# Redesigning a minibinder for an Algimonas lipoprotein

The target, LPS-assembly lipoprotein from Algimonas: MKQLFTATAFALSIPLVGCAGFQPMHGTQSAQTAFSDMSVTVSDGKDEGDREAGYLIRQRLADRISAPEKPTYQLLIEPTAQRIGLGLTSGDFASRYDRLVSAKWTLRKSEDGAIVARGQTQSTATYSADRDPYRLQSTSNEATDRAARELADKLLTEVALELAELPTL

The starting binder, 67 residues long: DALSFFNNFDDFIRFIRRRLRASGGKNSPFARKLRRLLRKAEDKKLSPAQRRRLFAILIDIYRIAFQ

Co-folded model of the target and the binder:
Amino acid sequence: MKQLFTATAFALSIPLVGCAGFQPMHGTQSAQTAFSDMSVTVSDGKDEGDREAGYLIRQRLADRISAPEKPTYQLLIEPTAQRIGLGLTSGDFASRYDRLVSAKWTLRKSEDGAIVARGQTQSTATYSADRDPYRLQSTSNEATDRAARELADKLLTEVALELAELPTL
Amino acid sequence: DALSFFNNFDDFIRFIRRRLRASGGKNSPFARKLRRLLRKAEDKKLSPAQRRRLFAILIDIYRIAFQ
């Protein structure tokens, strides 16, 4: 029975519909996702670094979720970004830097605005110091992009886990 | 695609559990919550709607965290 249930689980979900049981691996534009009932807003940052992180997070989220018409939940993301020097040398020069991207997030019910979950997520990407200002800026931008993408992904998995804990149905 | 190789829901859950063990999963809040979700997804009392919702959540976590 468990083997038949397991095989039937894929078949029961989508019994002989031409697109197999579900379509998450083909880019999944037609498949329901955990986030199909949630709107996402990324707040504007106060300084240029925070706004850059916010932009990159929005780009990554747009790759992963679609905006629903009438969401049950609203997710607000408030990003920050900073640089941290690592491995100081005897001249007080950093040999490497961390790009730290952080975000507070709040999940609310649309119905009444009640907070149903909140958290804080952070991600870092390390890059090498460089005496050439153009190479330093290039590696810093790449590190910011990596940190923001990782943060967006990590944040979404944390939110998905919180959605699973909610008393629905 | 890894999801296209699974024959059933139980195989998918076992695959996620194996990946979680390989990643050192006992030592993080993420791993603890994910294990709780996996246990919830195995509950025989789930309604079809609850089961579809939890399965959708698990697929999204897999695509984000384990690919």
């Amino acid at each position: 029975m468990k083997q038949l249930f397991t095989a039937t689980a894929f078949a029961l979900s989508i019994p002989l519909v031409g697109c197999a049981g579900f379509q998450p691996m083909h880019g999944t534009q037609s498949a329901q996702t955990a986030f199909s009932d949630m709107s996402v807003t990324v707040s504007d940052g106060k300084d240029e670094g925070d706004r850059e992180a916010g932009y990159l997070i929005r780009q990554r989220l747009a790759d992963r979720i679609s905006a629903p018409e009438k969401p049950t939940y609203q997710l607000l993301i408030e990003p920050t970004a900073q640089r941290i020097g690592l491995g100081l040398t005897s001249g007080d020069f950093a040999s490497r830097y961390d790009r730290l991207v952080s975000a507070k997030w709040t999940l609310r019910k649309s119905e009444d605005g009640a907070i149903v979950a909140r958290g804080q997520t952070q991600s870092t990407a390390t890059y090498s110091a460089d005496r050439d200002p153009y190479r330093l800026q290039s590696t810093s931008n790449e590190a910011t992009d990596r940190a923001a993408r990782e943060l967006a992904d990590k944040l979404l998995t944390e939110v998905a886990l919180e959605l699973a804990e909610l008393p629905t149905l | 695609d890894a999801l296209s190789f699974f024959n059933n829901f139980d195989d998918f859950i076992r695959f996620i559990r194996r990946r979680l063990r390989a990643s050192g999963g006992k030592n993080s809040p993420f791993a603890r919550k994910l294990r709780r979700l996996l246990r919830k997804a195995e509950d025989k009392k789930l309604s079809p709607a609850q089961r579809r919702r939890l399965f959708a959540i698990l697929i999204d976590i897999y695509r984000i965290a384990f690919q």

The binder's helices 2 and 3 lie against a target helix running from Asp153 to Glu165, and helix 3 also reaches target Thr33, Ala34 and Phe35. All complexes here are computer models, and all binding outcomes are predictions drawn from them. Each mutant changes binder residues in the incumbent, the best design so far, and is compared with it.

## The two contact helices

Binder Leu34 rests on target Leu161, Leu54 on target Ala164, and Asp60 on target Thr33 and Phe35, with a hydrogen bond to the target's Ala34 backbone. Leu3 has no steady partner. True or false: Leu3Phe, Leu34Glu, Leu54Gly and Asp60Asn strengthen predicted binding. False; it gets far weaker, with no reliable pose. Charge against a leucine and glycine within a helix are both plausible costs.

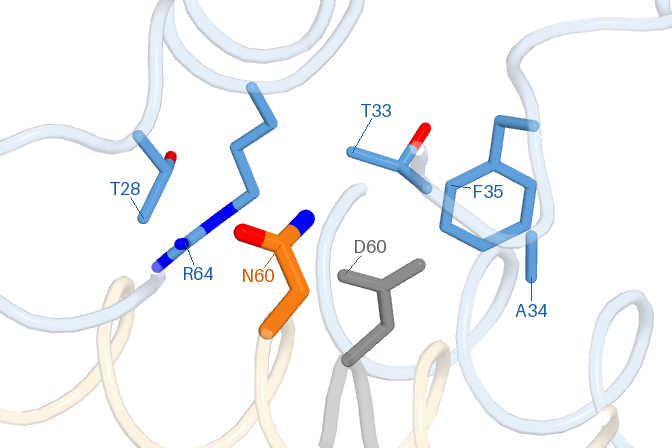
Asp60Asn overlaid on the earlier pose near target Thr33, Ala34 and Phe35, with the old side chain gray, the new one orange and target residues blue. Only one of the repeated predictions is pictured each time, with dashes for its possible hydrogen bonds; the description keeps to bonds found in a majority of the models.

Binder Gln50 hydrogen-bonds to the backbone of target Leu169, while Ile64 meets target Asp153, Leu156 and Thr157. Are Gln50Tyr and Ile64Leu likely to reinforce the interaction? Yes, the model favors them, and this mutant becomes the incumbent. In a shifted pose, Leu64 adds target Phe35 and Arg64, while Tyr50 only grazes the target. Leucine's shape may fit better, though neither change is tested alone.

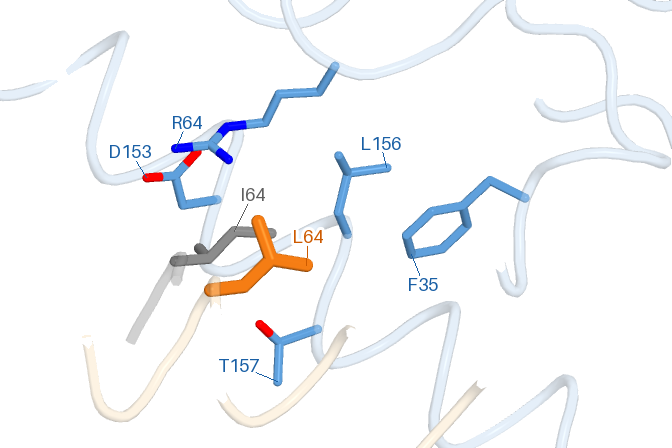
Ile64Leu among target Phe35, Arg64, Asp153, Leu156 and Thr157.

Binder Lys33 lies on target Leu161 and forms a salt bridge with target Glu162; Lys40 hydrogen-bonds to the target's Ala164 backbone. Is the Lys33Gln, Lys40Arg mutant predicted to bind worse than the incumbent? Yes, worse, and its placement is uncertain. Neutral glutamine cannot keep the salt bridge, which may explain the loss.

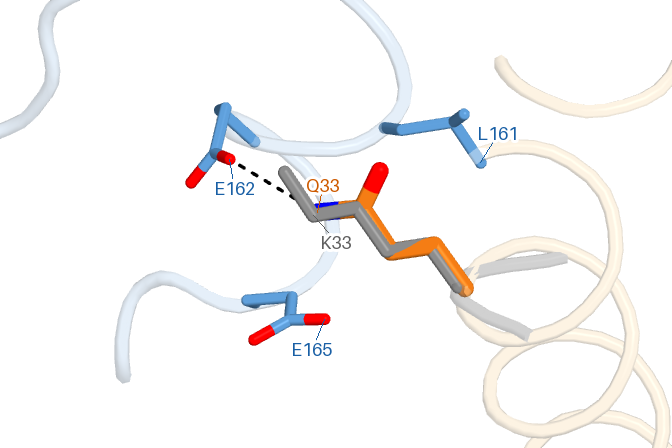
Lys33Gln beside target Leu161, Glu162 and Glu165.

Binder Leu34 touches target Leu161, and Arg36 pairs with target Glu165. Are Leu34Phe and Arg36His expected to increase affinity? No; a large decrease is expected, and no dependable pose emerges. Histidine is shorter than arginine and mostly uncharged, and phenylalanine may crowd the interface.

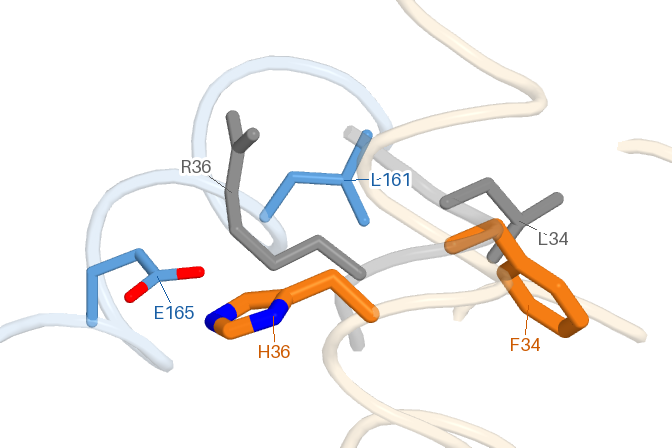
Leu34Phe and Arg36His near target Leu161 and Glu165.

## Helix 3 and the binder's N-terminal region

Binder Ala2 makes no lasting contact, while Arg53 lies against target Leu169. True or false: Ala2Val and Arg53Ala strengthen modeled binding. False; it weakens. The pose moves, yet Ala53 still touches target Leu169 and binder Leu54 joins it, so the contacts offer no clear explanation.

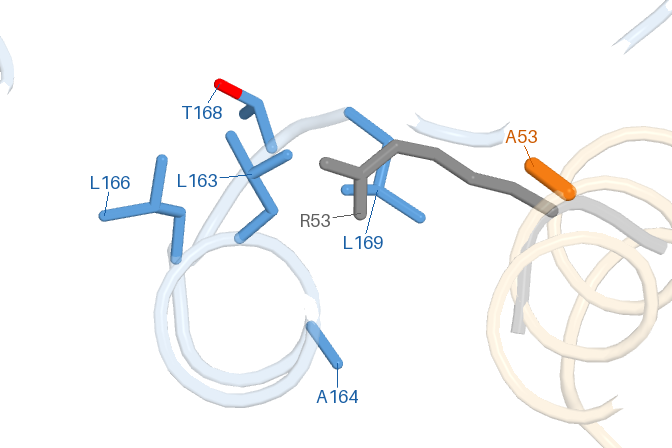
Arg53Ala near target Leu163, Ala164 and Leu169.

Binder Asp1 brushes target Thr6, and Tyr62 has no regular partner. Is the interaction likely to be reinforced by Asp1Ser and Tyr62Trp? No, it is likely undermined. The binder shifts, Ser1 grazes target Gln29, and Trp62 gains nothing. These contacts leave the loss unexplained.

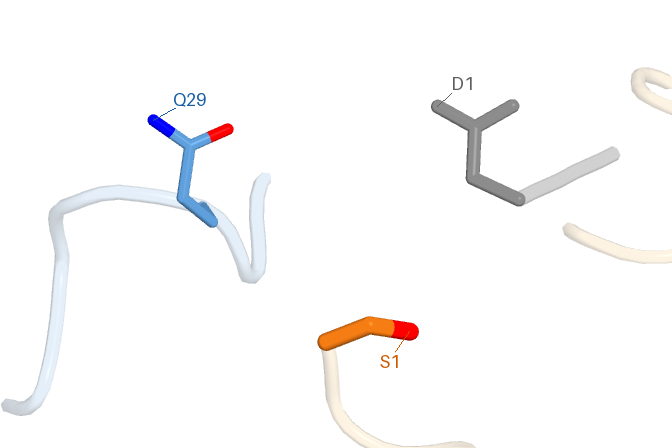
Asp1Ser beside target Gln29, with the old binder overlaid on the new pose.

Binder Phe55 has no steady contact, whereas Asp60 sits against target Thr33, Ala34 and Phe35. Does the Phe55Trp, Asp60Tyr mutant bind worse in the model? Yes, worse, with no trustworthy pose. Tyrosine may be too large for the space at position 60.

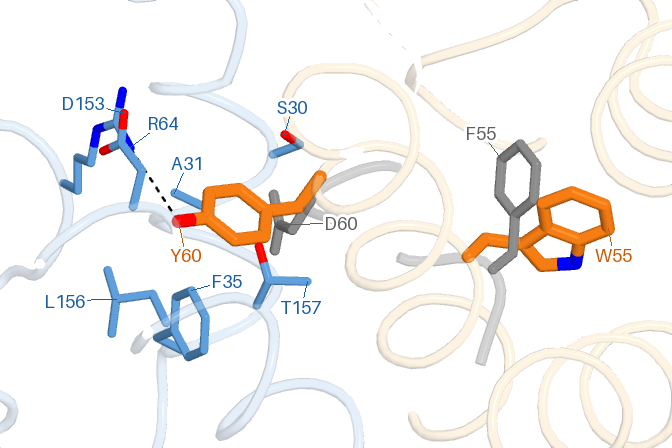
Phe55Trp and Asp60Tyr, with target Ser30, Ala31, Phe35 and Leu156.

Binder Lys33 and Leu34 both touch target Leu161, and Lys33 pairs with target Glu162. Asp1 hardly reaches the target, and Phe15 has no steady contact. Are Asp1Met, Phe15Glu, Lys33Ala and Leu34Trp expected to raise affinity? No; a steep drop is expected, and the model cannot place the binder confidently. A lost salt bridge, a bulky tryptophan or a disturbed helix 1 could each contribute.

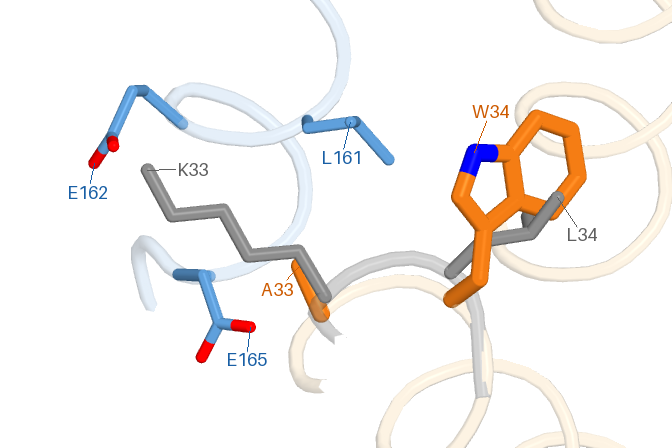
Lys33Ala and Leu34Trp near target Leu161, Glu162 and Glu165.

Binder Arg53 rests on target Leu169, while Ile59 has no steady partner in the incumbent. True or false: Arg53Met and Ile59Leu strengthen predicted binding. False; it gets much weaker, and the pose is unresolved. The old contacts do not account for so large a loss.

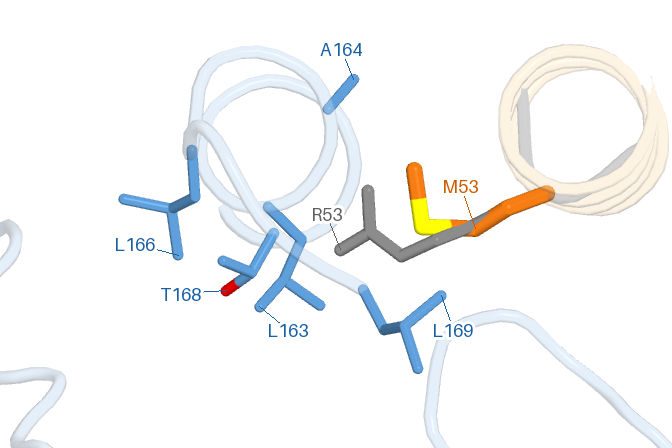
Arg53Met overlaid on the earlier pose near target Leu163, Ala164 and Leu169.

Binder Phe5 makes no lasting contact, and Tyr50 skims target Ala164 and Leu166. Are Phe5Lys and Tyr50Phe likely to reinforce the interaction? Yes, a gain is predicted, and both carry forward. The pose adjusts and Phe50 settles on target Leu169, a plausible partner for a nonpolar ring. Lys5 finds no partner but could help indirectly.

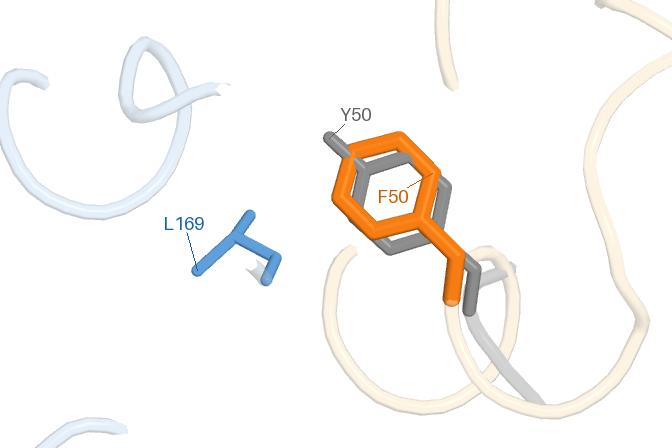
Tyr50Phe beside target Leu169, with the old binder overlaid on the new pose.

## The nonpolar face of the target helix

Binder Arg36 forms a salt bridge with target Glu165, and Ile57 nestles among target Ala34, Ala160, Leu163 and Ala164. Is the Arg36Ala, Ile57Tyr mutant predicted to bind worse? Yes, far worse, without a credible pose. Alanine gives up the charge pair, and tyrosine probably overfills the space among the alanines.

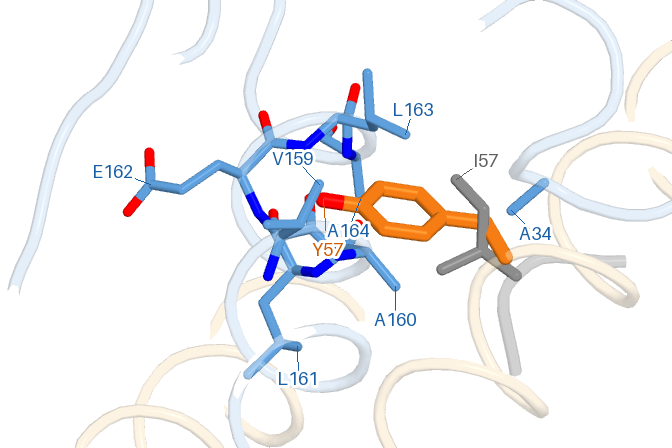
Ile57Tyr overlaid on the earlier pose near target Ala34, Ala160, Leu163 and Ala164.

Binder Phe30 covers target Thr157 and Leu161; Phe12, in helix 1, has no steady contact. Are Phe12Ala and Phe30Glu expected to increase affinity? No; a large decrease is expected, with no settled pose. Glutamate suits this nonpolar patch poorly, and losing Phe12 may loosen the binder's fold.

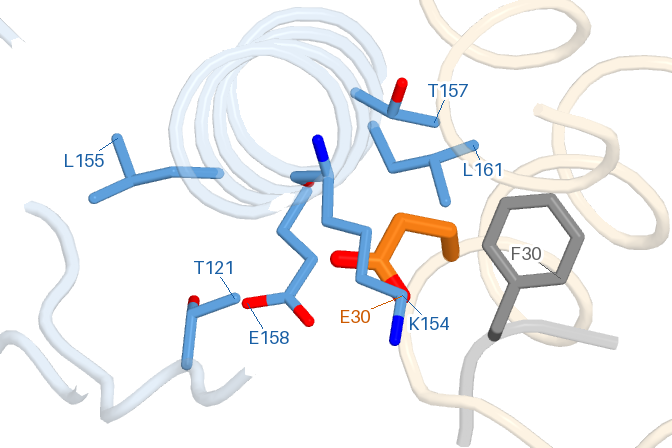
Phe30Glu overlaid on the earlier pose near target Thr157, Glu158 and Leu161.

Binder Asp1 now grazes target Met25 and His26, while Leu37 leans on target Ala164. True or false: Asp1Phe and Leu37Asn strengthen computed binding. False; it weakens sharply, and the pose is in doubt. Polar asparagine is probably a poor partner for alanine's methyl group.

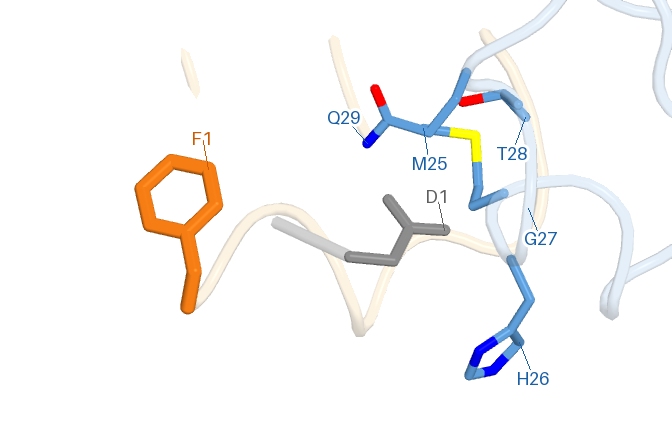
Asp1Phe overlaid on the earlier pose near target Met25, His26 and Gln29.

## Helix 3 beside target Ala34 and Phe35

Binder Asp10 has no regular partner, and Asp60 retains its hydrogen bond to the target's Ala34 backbone. Are Asp10Gln and Asp60His likely to reinforce the interaction? No, they likely undermine it. His60 meets target Phe35 and Leu156 but loses that bond. The shifted binder gains contacts elsewhere, while its Ile57, Ile61 and Leu64 each lose some, suggesting that the ring pushes helix 3 out of place.

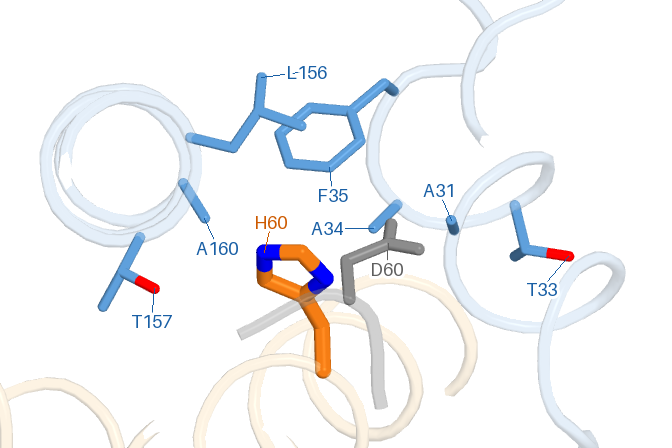
Asp60His near target Thr33, Ala34, Phe35 and Leu156.

Binder Arg52 makes no steady contact, while Ile57 touches target Ala34, Ala160, Leu163 and Ala164. Does the model rate the Arg52Met, Ile57Val mutant a worse binder? Yes, worse. The pose moves and Met52 reaches target Leu16, but Val57 misses target Leu163 and binder Lys40 loses its hydrogen bond. Valine may be too small here.

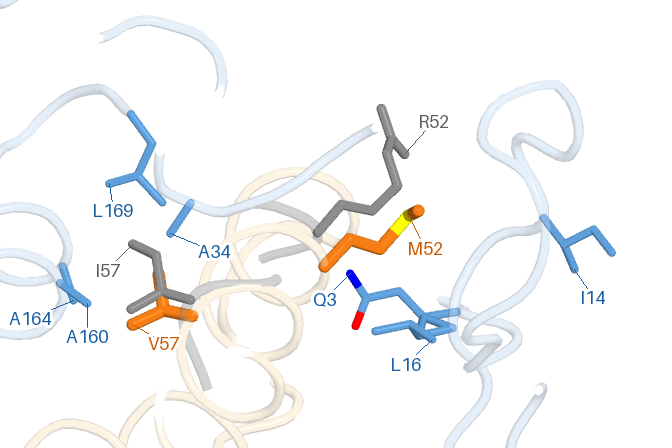
Arg52Met and Ile57Val with target Leu16, Ala34, Ala160 and Ala164.

Binder Ala49 has no steady partner, Phe50 rests on target Leu169, Asp60 engages target Thr33 to Phe35, and Arg63 brushes target Gln29. Are Ala49Glu, Phe50Arg, Asp60Ala and Arg63Glu expected to increase affinity? Yes, an increase is expected, and all four enter the incumbent. Arg50 adds a hydrogen bond to the target's Leu169 backbone, while Ala60 and Glu63 touch the target only lightly. In the new pose, binder Ala56 reaches target Thr33 and Asp1 hydrogen-bonds to target His26. A small residue at 60 may let the helix seat better, but the credit cannot be divided.

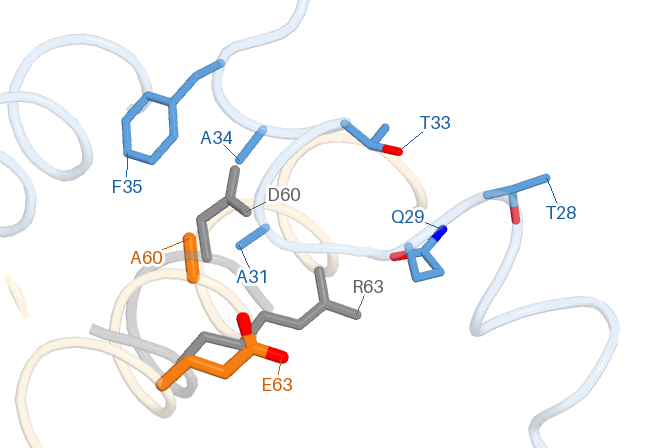
Asp60Ala and Arg63Glu near target Gln29, Ala31, Ala34 and Phe35.

## Around target Leu163 and Ala164

Binder Leu37 sits on target Ala164, which Leu54 only grazes. True or false: Leu37Tyr and Leu54Ile strengthen predicted binding. False; it gets far weaker, and no convincing pose appears. Tyrosine may be too bulky, and isoleucine's branching near the backbone may fit the helix less well.

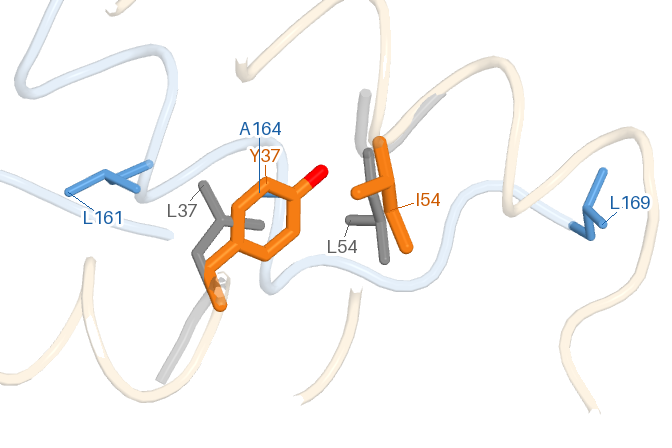
Leu37Tyr and Leu54Ile near target Leu161, Ala164 and Leu169.

Binder Asp1 hydrogen-bonds to target His26, while Arg53 now pairs with target Asp37 and touches target Leu169. Are Asp1Ser and Arg53Phe likely to reinforce the interaction? Yes, the prediction improves, and this becomes the incumbent. Ser1 has no lasting contact, and Phe53 lies on target Leu163. As the pose shifts, binder Arg50 leaves target Leu169 to hydrogen-bond with target Thr168 and the backbone of target Ala164 and Leu166, while binder Lys40 loses its backbone bond. The ring's fit and this rearrangement may outweigh the lost polar contacts.

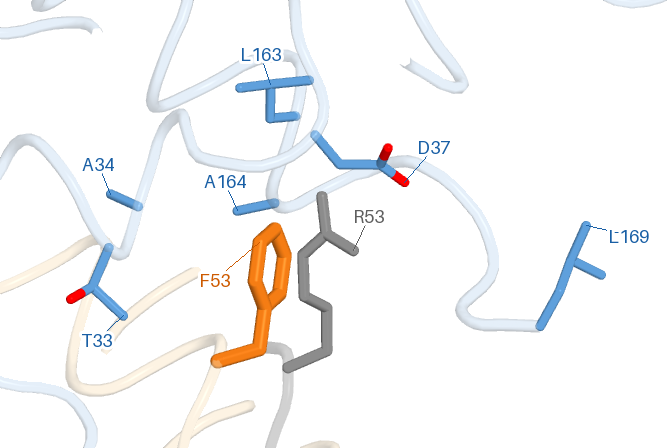
Arg53Phe near target Asp37, Leu163, Ala164 and Leu169.

Binder Lys33 still touches target Leu161 and pairs with target Glu162, and Leu37 rests on target Ala164. Is the Lys33Arg, Leu37Val mutant predicted to bind worse? No, the two are comparable, and the incumbent stays. Arg33 keeps the salt bridge and Val37 the nonpolar contact, probably because each preserves the original chemistry.

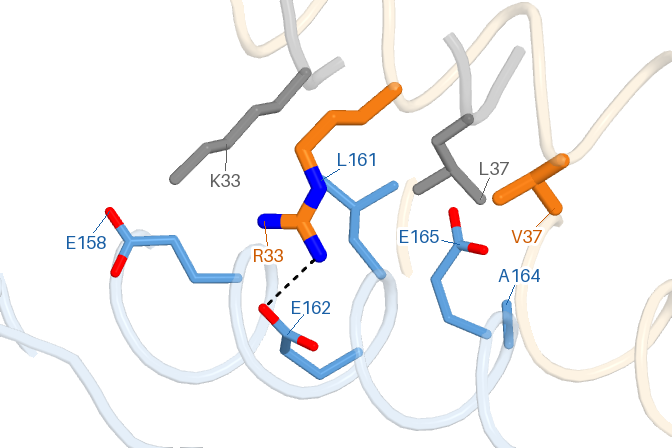
Lys33Arg and Leu37Val near target Leu161, Glu162 and Ala164.

## What this target wants

The best design overall: SALSKFNNFDDFIRFIRRRLRASGGKNSPFARKLRRLLRKAEDKKLSPERRRFLFAILIAIYELAFQ

It carries Asp1Ser, Phe5Lys, Ala49Glu, Gln50Arg, Arg53Phe, Asp60Ala, Arg63Glu and Ile64Leu. It is predicted to bind far better than the starting design, with a confidently modeled interface.

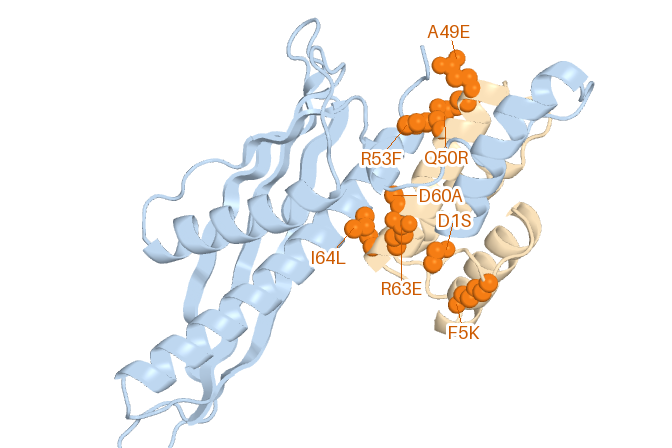
The final complex, with the target pale blue, the binder pale orange and side chains that differ from the start as orange spheres.

The predictions favor a nonpolar center: binder Phe30, Leu34 and Ile61 on target Leu161, Leu37 and Leu54 on target Ala164, Ile57 between target Ala34 and Ala160, and Leu64 against target Phe35 and Leu156. Valine appears tolerable at binder position 37. At the edges, they favor positive charge at binder positions 33, 36 and 40 facing target Glu162 and Glu165, arginine at 50 for hydrogen bonds to the target's tail, phenylalanine at 53 on target Leu163, and a small alanine at 60.

They argue against polar or charged side chains at binder positions 30, 34 and 37, rings at 34, 37, 57 and 60, shrinking 57, and removing the charge at 33 or 36. Because every mutant combines changes, each of these preferences remains an inference.